User: The target is a DUF6879 domain-containing protein from Pseudonocardiaceae.

Target sequence: MTRLHFAIEDFAALFDTVRRSSWRWECQGFYAIDAGELDSWLAGEAVPSTAEDEAWEEYVRGLRAAGIPFERLRVLADPPTDYERWMLAVTDRSLDIGEDVRWVDRSVVARLGDAPAYDYYIFDDDRVLLLEFDDVKNLTGLVLDDGPDVVARHQRWRDIVWPHAVPHVEMVNARK

Starting minibinder: ESEFRVYFEGNDNEVIIRILLKRGDRPSEYYFELKKDEDGDIYVTLIRSSDDDEEDEREVFAFLIRILRR

Folding the sequences together gives this model.
């Protein structure tokens, strides 16, 4: 079982290898890359799109056009944090481009037990991309692992938690 | 219409992989350094390229991952 370590600059290239599916476990509760946009949103200020935003959207629309599922599970506290309120408010953009974003309550995750404390993707059901974060939630590294036991363990968590996930539209509607 | 040629140089712990990508008459070269640590983990770094084209770089990277997986 060989683990391949990449720099964060290689993230786009790793996404380019996806051919059949992508599923993401997103559990850090805050990500440093979002801090500026969150601050602007809390201040009631408009946040313009960046070139990086546009590139991401083009990529995801391409996957949708090819019929490749792009799924993401996010954890939501009750009551939600300021960050989570911002995420709820902006996730419609992700849906518009083809992401299937769903939410699971933190209390449900706790009840299920043994949730990974780190983020990851399952690509094509045959490899896992592990995301490494520092103490202040900056992404610092990427680890690709296609070991059968590693893939199976991460698929097992997906299979446990995904049935409890509430699609974004339903989550937003329930809170109105 | 992409053609790849791959060359390896180094030892068990440190390998340079040179990948030649040719699209029609347009050649480009990419050099990746692979370093293995004591746990067998491999650290992959693009150390040199002859081309700034992001799409070509991503295609070469995808090819590299394909040949490194079994």
């Amino acid at each position: 079982m060989t683990r391949l370590h990449f720099a964060i600059e290689d993230f786009a290239a790793l996404f380019d290898t996806v051919r059949r599916s992508s599923w993401r476990w997103e559990c850090q509760g805050f990500y440093a890359i979002d801090a500026g946009e969150l601050d602007s949103w809390l201040a009631g200020e408009a946040v313009p799109s960046t070139a990086e935003d546009e590139a991401w959207e083009e990529y995801v629309r391409g996957l949708r056009a090819a019929g490749i599922p792009f799924e993401r599970l996010r954890v939501l506290a009750d009551p939600p944090t300021d960050y989570e309120r911002w995420m709820l408010a902006v996730t419609d953009r992700s849906l518009d481009i083809g992401e299937d974003v769903r939410w699971v309550d933190r209390s449900v995750v706790a009840r299920l037990g043994d949730a990974p404390a780190y983020d990851y993707y399952i690509f094509d059901d045959d490899r896992v991309l592990l995301l490494e974060f520092d103490d202040v939630k900056n992404l610092t590294g990427l680890v690709l692992d296609d070991g059968p036991d590693v893939v199976a363990r991460h698929q097992r968590w997906r299979d446990i938690v995904w049935p409890h996930a509430v699609p974004h539209v339903e989550m937003v509607n329930a809170r109105k | 219409e992409s053609e790849f040629r791959v060359y390896f140089e180094g030892n068990d712990n440190e390998v340079i992989i040179r990948i030649l990508l040719k699209r029609g008459d347009r050649p480009s070269e990419y050099y990746f350094e692979l370093k293995k640590d004591e746990d067998g983990d491999i650290y992959v770094t693009l150390i040199r390229s002859s081309d700034d084209d992001e799409e070509d770089e991503r295609e070469v990277f995808a090819f590299l991952i394909r040949i490194l997986r079994r």

Expert: All structures and binding effects described here are computed predictions, not measurements.

User: What happens with lysine in place of the binder's Leu68 and isoleucine in place of Arg70?

Expert: Predicted affinity falls. Leu68 rests against target Leu4, while Arg70 only grazes target Thr2. The variant cannot be placed reliably on the target, but putting a charge at a hydrophobic contact is a plausible cost.

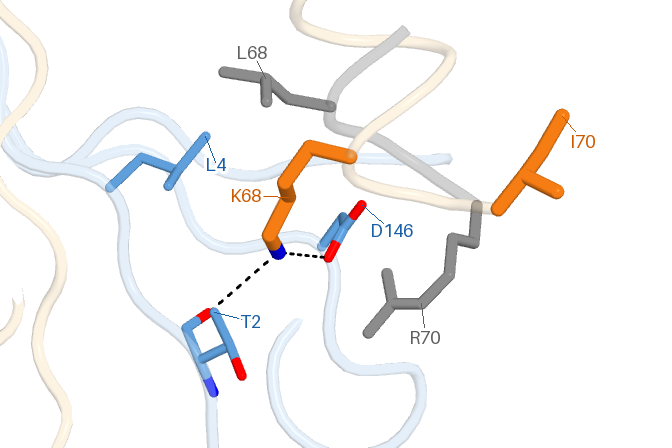
Binder Lys68 and Ile70 near target Thr2, Leu4 and Asp146, with old side chains gray, new ones orange and target residues blue. Throughout, dashed lines are the polar contacts of just the one model drawn; the text counts only contacts that most of the models share.

User: And glutamate in place of Tyr43, with leucine in place of Ala62?

Expert: This ranks far lower. Tyr43 lies against target His5, and Ala62 just reaches target Thr17. No dependable binding arrangement emerges, so losing the ring and enlarging position 62 both remain suspects.

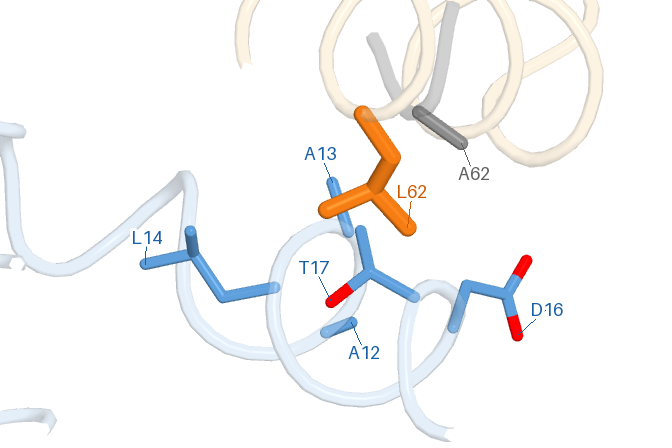
Leucine in place of Ala62, overlaid on the reference pose near target Ala13, Asp16 and Thr17.

User: What about alanine in place of Ile42, glutamine in place of Tyr43 and lysine in place of Arg58?

Expert: The predicted effect is negative. Ala42 keeps the backbone hydrogen bonds to target Arg3 and His5 but loses isoleucine's packing against Thr2 and Leu4. Gln43 still meets target His5, and Lys58 retains the salt bridge to target Asp16 while leaving Ala13. Binder Asp41 also loses its salt bridge to target Arg3, so several losses may add up.

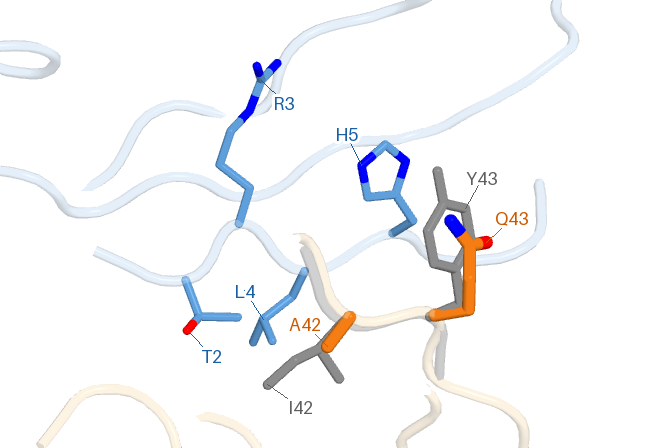
Binder Ala42 and Gln43 beside target Thr2, Arg3, Leu4 and His5.

User: Serine in place of Ile42, valine in place of Ile65 and lysine in place of Arg69?

Expert: Predicted affinity falls sharply. In the reference, Ile42 touches target Thr2 and Leu4, Ile65 touches target Phe6 and Leu144, and Arg69 pairs with target Asp126 and Asp146. The new contacts are uncertain, though shrinking both isoleucines probably sacrifices hydrophobic packing.

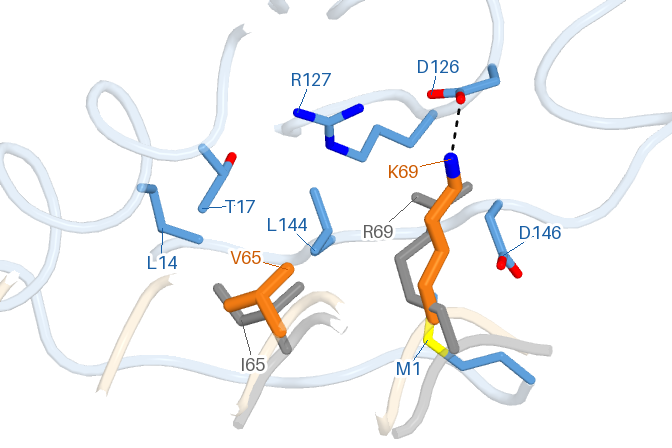
Binder Lys69 and Val65 near target Leu14, Asp126, Leu144 and Asp146.

User: How about phenylalanine in place of Val44, with methionine in place of both Phe61 and Ala62?

Expert: This is expected to hurt badly. Val44 and Phe61 both contact target Phe6, and Ala62 sits near target Thr17. Extra bulk at 44 or 62 might crowd the interface, but the modelled complex is too uncertain to tell.

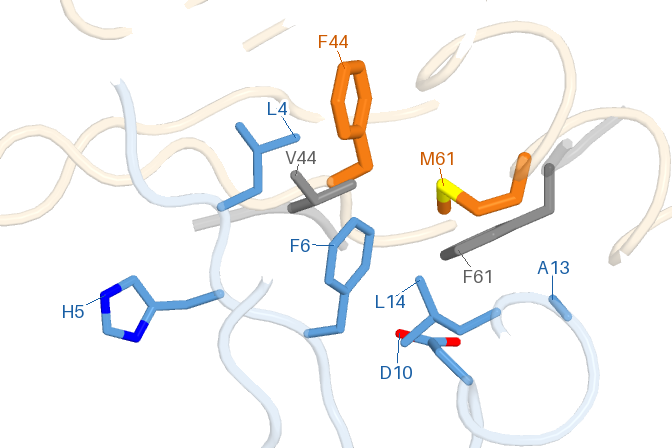
Binder Met61 and Phe44, overlaid on the reference pose near target His5, Phe6 and Ala13.

User: Threonine in place of Ser50?

Expert: The rank is about the same. Neither loop residue makes lasting contact with the target, and the starting design remains the reference.

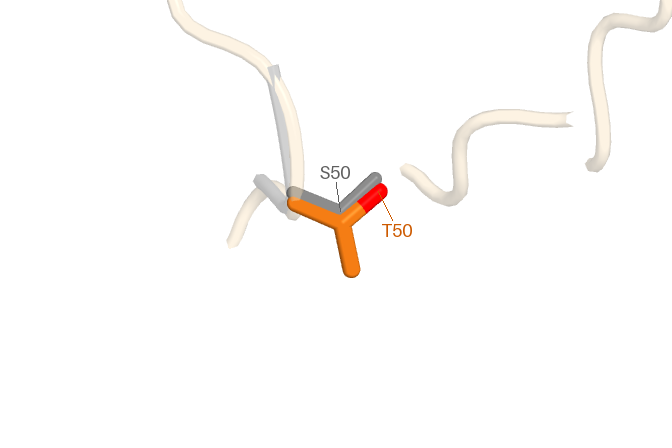
Threonine in place of binder Ser50.

User: Leucine in place of Phe61?

Expert: Predicted affinity rises, making this the reference. Leu61 keeps the helix's contacts with target Phe6, Asp10 and Ala13, giving up Leu14. Meanwhile, binder Arg58 gains target Ala12, and binder Ile65 gains target Thr17. The smaller hydrophobic side chain may let the two helices settle together better.

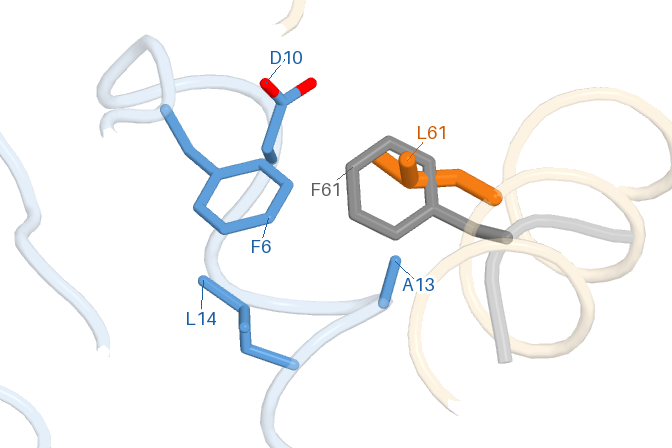
Leucine in place of Phe61 among target Phe6, Asp10, Ala13 and Leu14.

User: Asparagine in place of Asp39?

Expert: The predicted effect is neutral, so the mutation is not kept. Charged or not, this loop position has no consistent target partner.

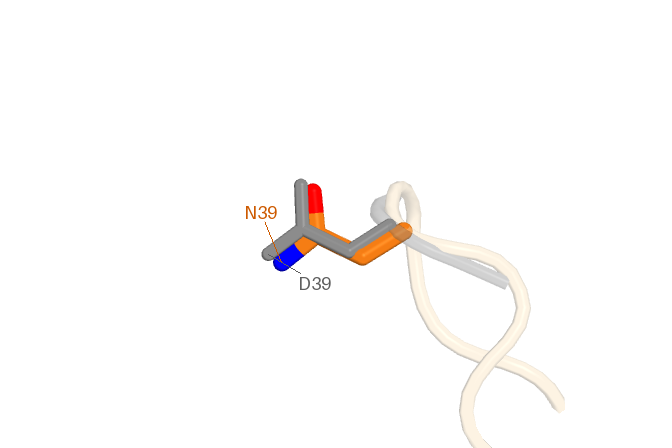
Asparagine in place of binder Asp39.

User: What follows from leucine in place of Arg58 and methionine in place of Ala62?

Expert: The variant ranks much lower. Leu58 still touches target Ala12 and Ala13 but cannot form arginine's salt bridge to Asp16. Position 62 shifts from target Ala13 to Asp16 and Thr17, and binder Ile65 loses target Thr17. The missing charge pair and the added bulk could each contribute.

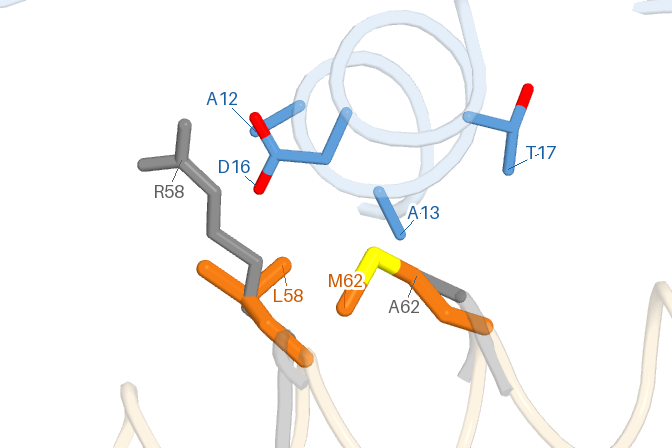
Binder Leu58 and Met62 beside target Ala12, Ala13, Asp16 and Thr17.

User: Lysine in place of Arg23, isoleucine in place of Arg66 and methionine in place of Arg69?

Expert: Together they are expected to help, and all three enter the reference. Arg66 hydrogen-bonds to the backbone of target Asp16 but lies near positive Arg19; Ile66 instead leans on target Thr17. Arg69 bridges to target Asp126 and Asp146 but lies near Arg127; Met69 nestles against target Leu4, Arg127, Leu144 and Asp146. Added packing and reduced repulsion may outweigh the lost polar bonds, though no mutation is isolated. Position 23 has no persistent target contact.

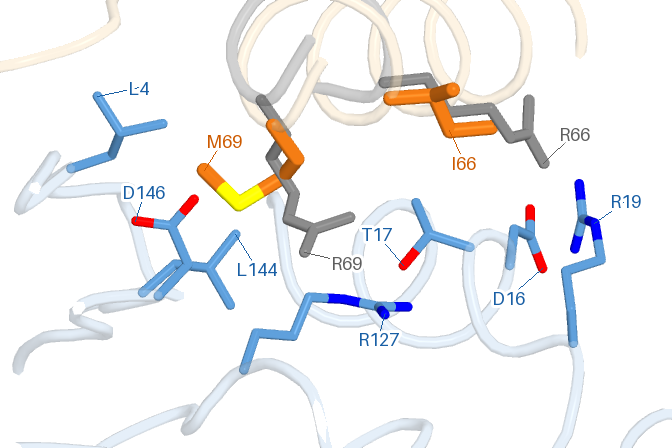
Binder Met69 and Ile66 near target Leu4, Thr17, Arg19, Arg127 and Leu144.

User: Alanine in place of Arg58, with isoleucine in place of Ala62?

Expert: The predicted effect is strongly negative. Ala58 loses the salt bridge to target Asp16 and scarcely reaches Ala13. Ile62 adds contact with target Asp16, while binder Ile66 loses target Thr17. Again, lost charge cannot be separated from possible crowding.

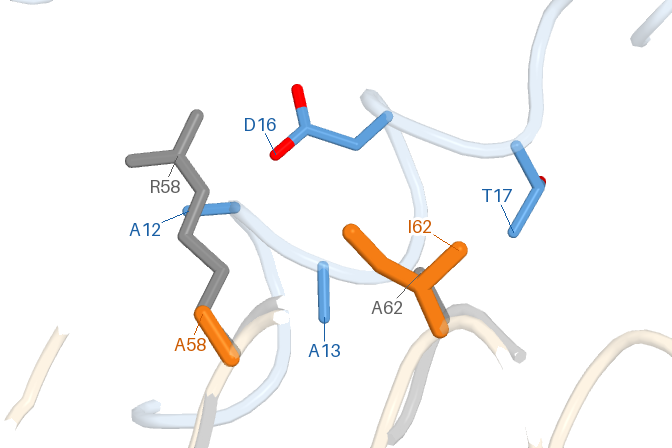
Binder Ile62 and Ala58 near target Ala12, Ala13, Asp16 and Thr17.

User: What of tyrosine in place of Asp41 and aspartate in place of Tyr43?

Expert: The pair ranks lower. Tyr41 touches target Arg3, His5 and Val143 but lacks aspartate's salt bridge to Arg3 and hydrogen bond to His5. Asp43 hydrogen-bonds to target His5 instead of packing against it, apparently too little compensation. Binder Met69 also loses target Arg127.

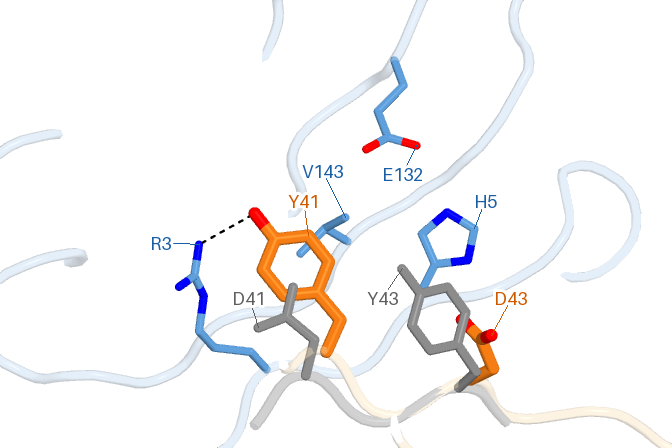
Binder Tyr41 and Asp43 near target Arg3, His5, Glu132 and Val143.

User: Aspartate in place of Ile42?

Expert: That is expected to hurt. Asp42 keeps the backbone bond to target His5 but loses the one to Arg3, along with packing against Leu4. Neighbouring Asp41 also loses its hydrogen bond to target His5. A charge beside the target's leucine probably unsettles the strand pairing.

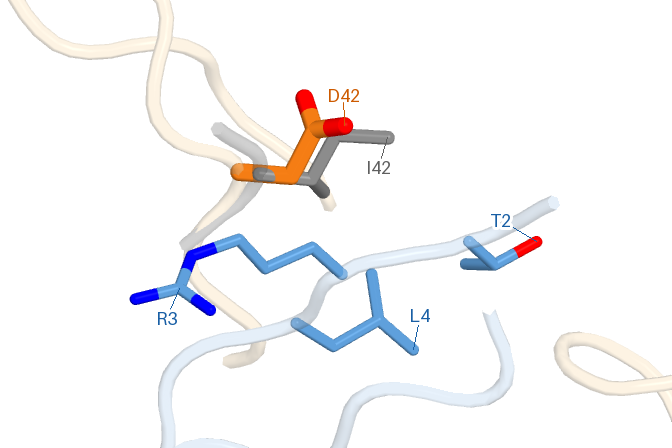
Aspartate in place of Ile42 beside target Thr2, Arg3 and Leu4.

User: Glutamate in place of both Asp41 and Ile65, with glycine in place of Ala62?

Expert: Predicted affinity falls steeply, and the variant has no trustworthy placement. In the reference, Ile65 covers target Phe6, Ala13, Leu14 and Thr17, a largely nonpolar patch likely to disfavor glutamate. Glycine may also loosen the helix, and the longer Glu41 may disturb pairing with target Arg3.

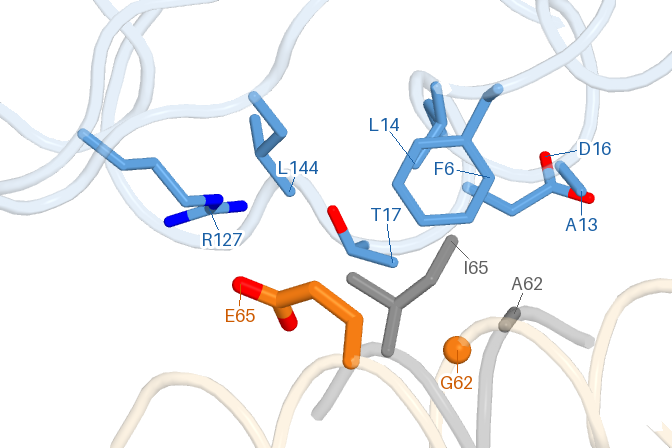
Binder Glu65 and Gly62 near target Phe6, Ala13, Leu14 and Thr17.

User: Alanine in place of Val44, histidine in place of Leu61 and leucine in place of Ile66?

Expert: This combination ranks far lower. Positions 44 and 61 both lose target Phe6, and binder Ala62 loses target Ala13. His61 gains a hydrogen bond to target Asp10, and Leu66 preserves contact with target Thr17, so uncovering the phenylalanine seems the likeliest cost.

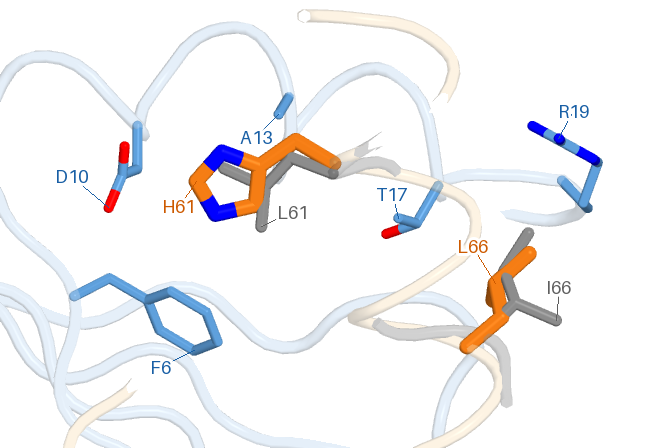
Binder His61 and Leu66 near target Phe6, Asp10, Ala13 and Thr17.

User: Valine in place of Ile17 and lysine in place of Glu54?

Expert: The variant ranks higher and becomes the reference. Neither binder position steadily touches the target before or after, so the contacts do not explain the gain.

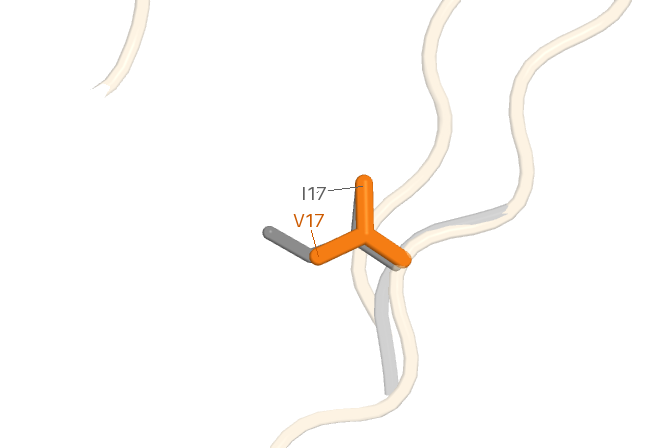
Valine in place of binder Ile17.

User: Methionine in place of Leu21, phenylalanine in place of Tyr30 and tyrosine in place of Phe32?

Expert: Predicted affinity is essentially unchanged, and the reference stands. These conservative mutations lie on binder strands, with no stable target contact either way.

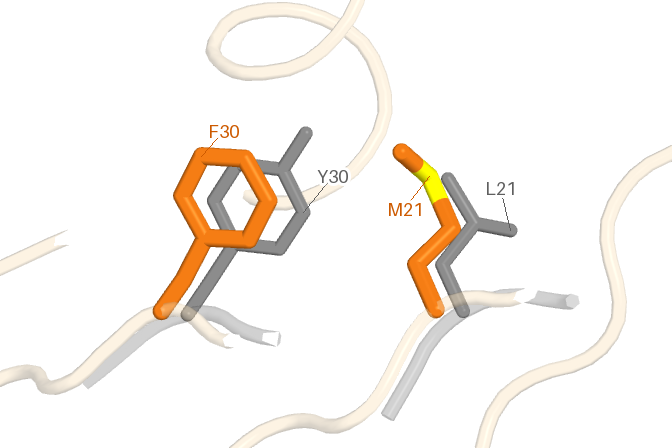
Methionine in place of binder Leu21 and phenylalanine in place of Tyr30.

User: Which design ranks highest overall?

Expert: The one carrying Val17, Lys23, Lys54, Leu61, Ile66 and Met69. It ranks far higher than the start, with a confidently predicted interface.

Final sequence: ESEFRVYFEGNDNEVIVRILLKKGDRPSEYYFELKKDEDGDIYVTLIRSSDDDKEDEREVLAFLIIILMR

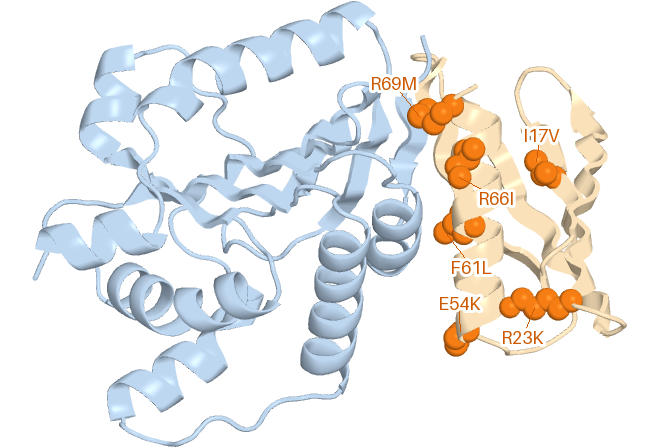
The final complex, with the target pale blue, the binder pale orange and mutated side chains as orange spheres.

User: What does this target want from a binder?

Expert: The predictions favor a binder strand paired with the backbone of target Arg3 and His5. Along it, they favor acidic Asp41 for target Arg3, hydrophobic Ile42 for target Leu4, aromatic Tyr43 for target His5 and compact Val44 for target Phe6.

On the binder helix, they favor positive Arg58 opposite target Asp16, small Ala62, and a nonpolar face: Leu61 and Ile65 against target Phe6 and Ala13, Ile66 against target Thr17, and Leu68 and Met69 around target Leu4.

They disfavor charges at 42, 65 or 68, losing contact with target Phe6, and removing Arg58's charge while enlarging position 62. Most of these preferences are inferred from combined mutations; only leucine over phenylalanine at 61 and isoleucine over aspartate at 42 rest on single changes.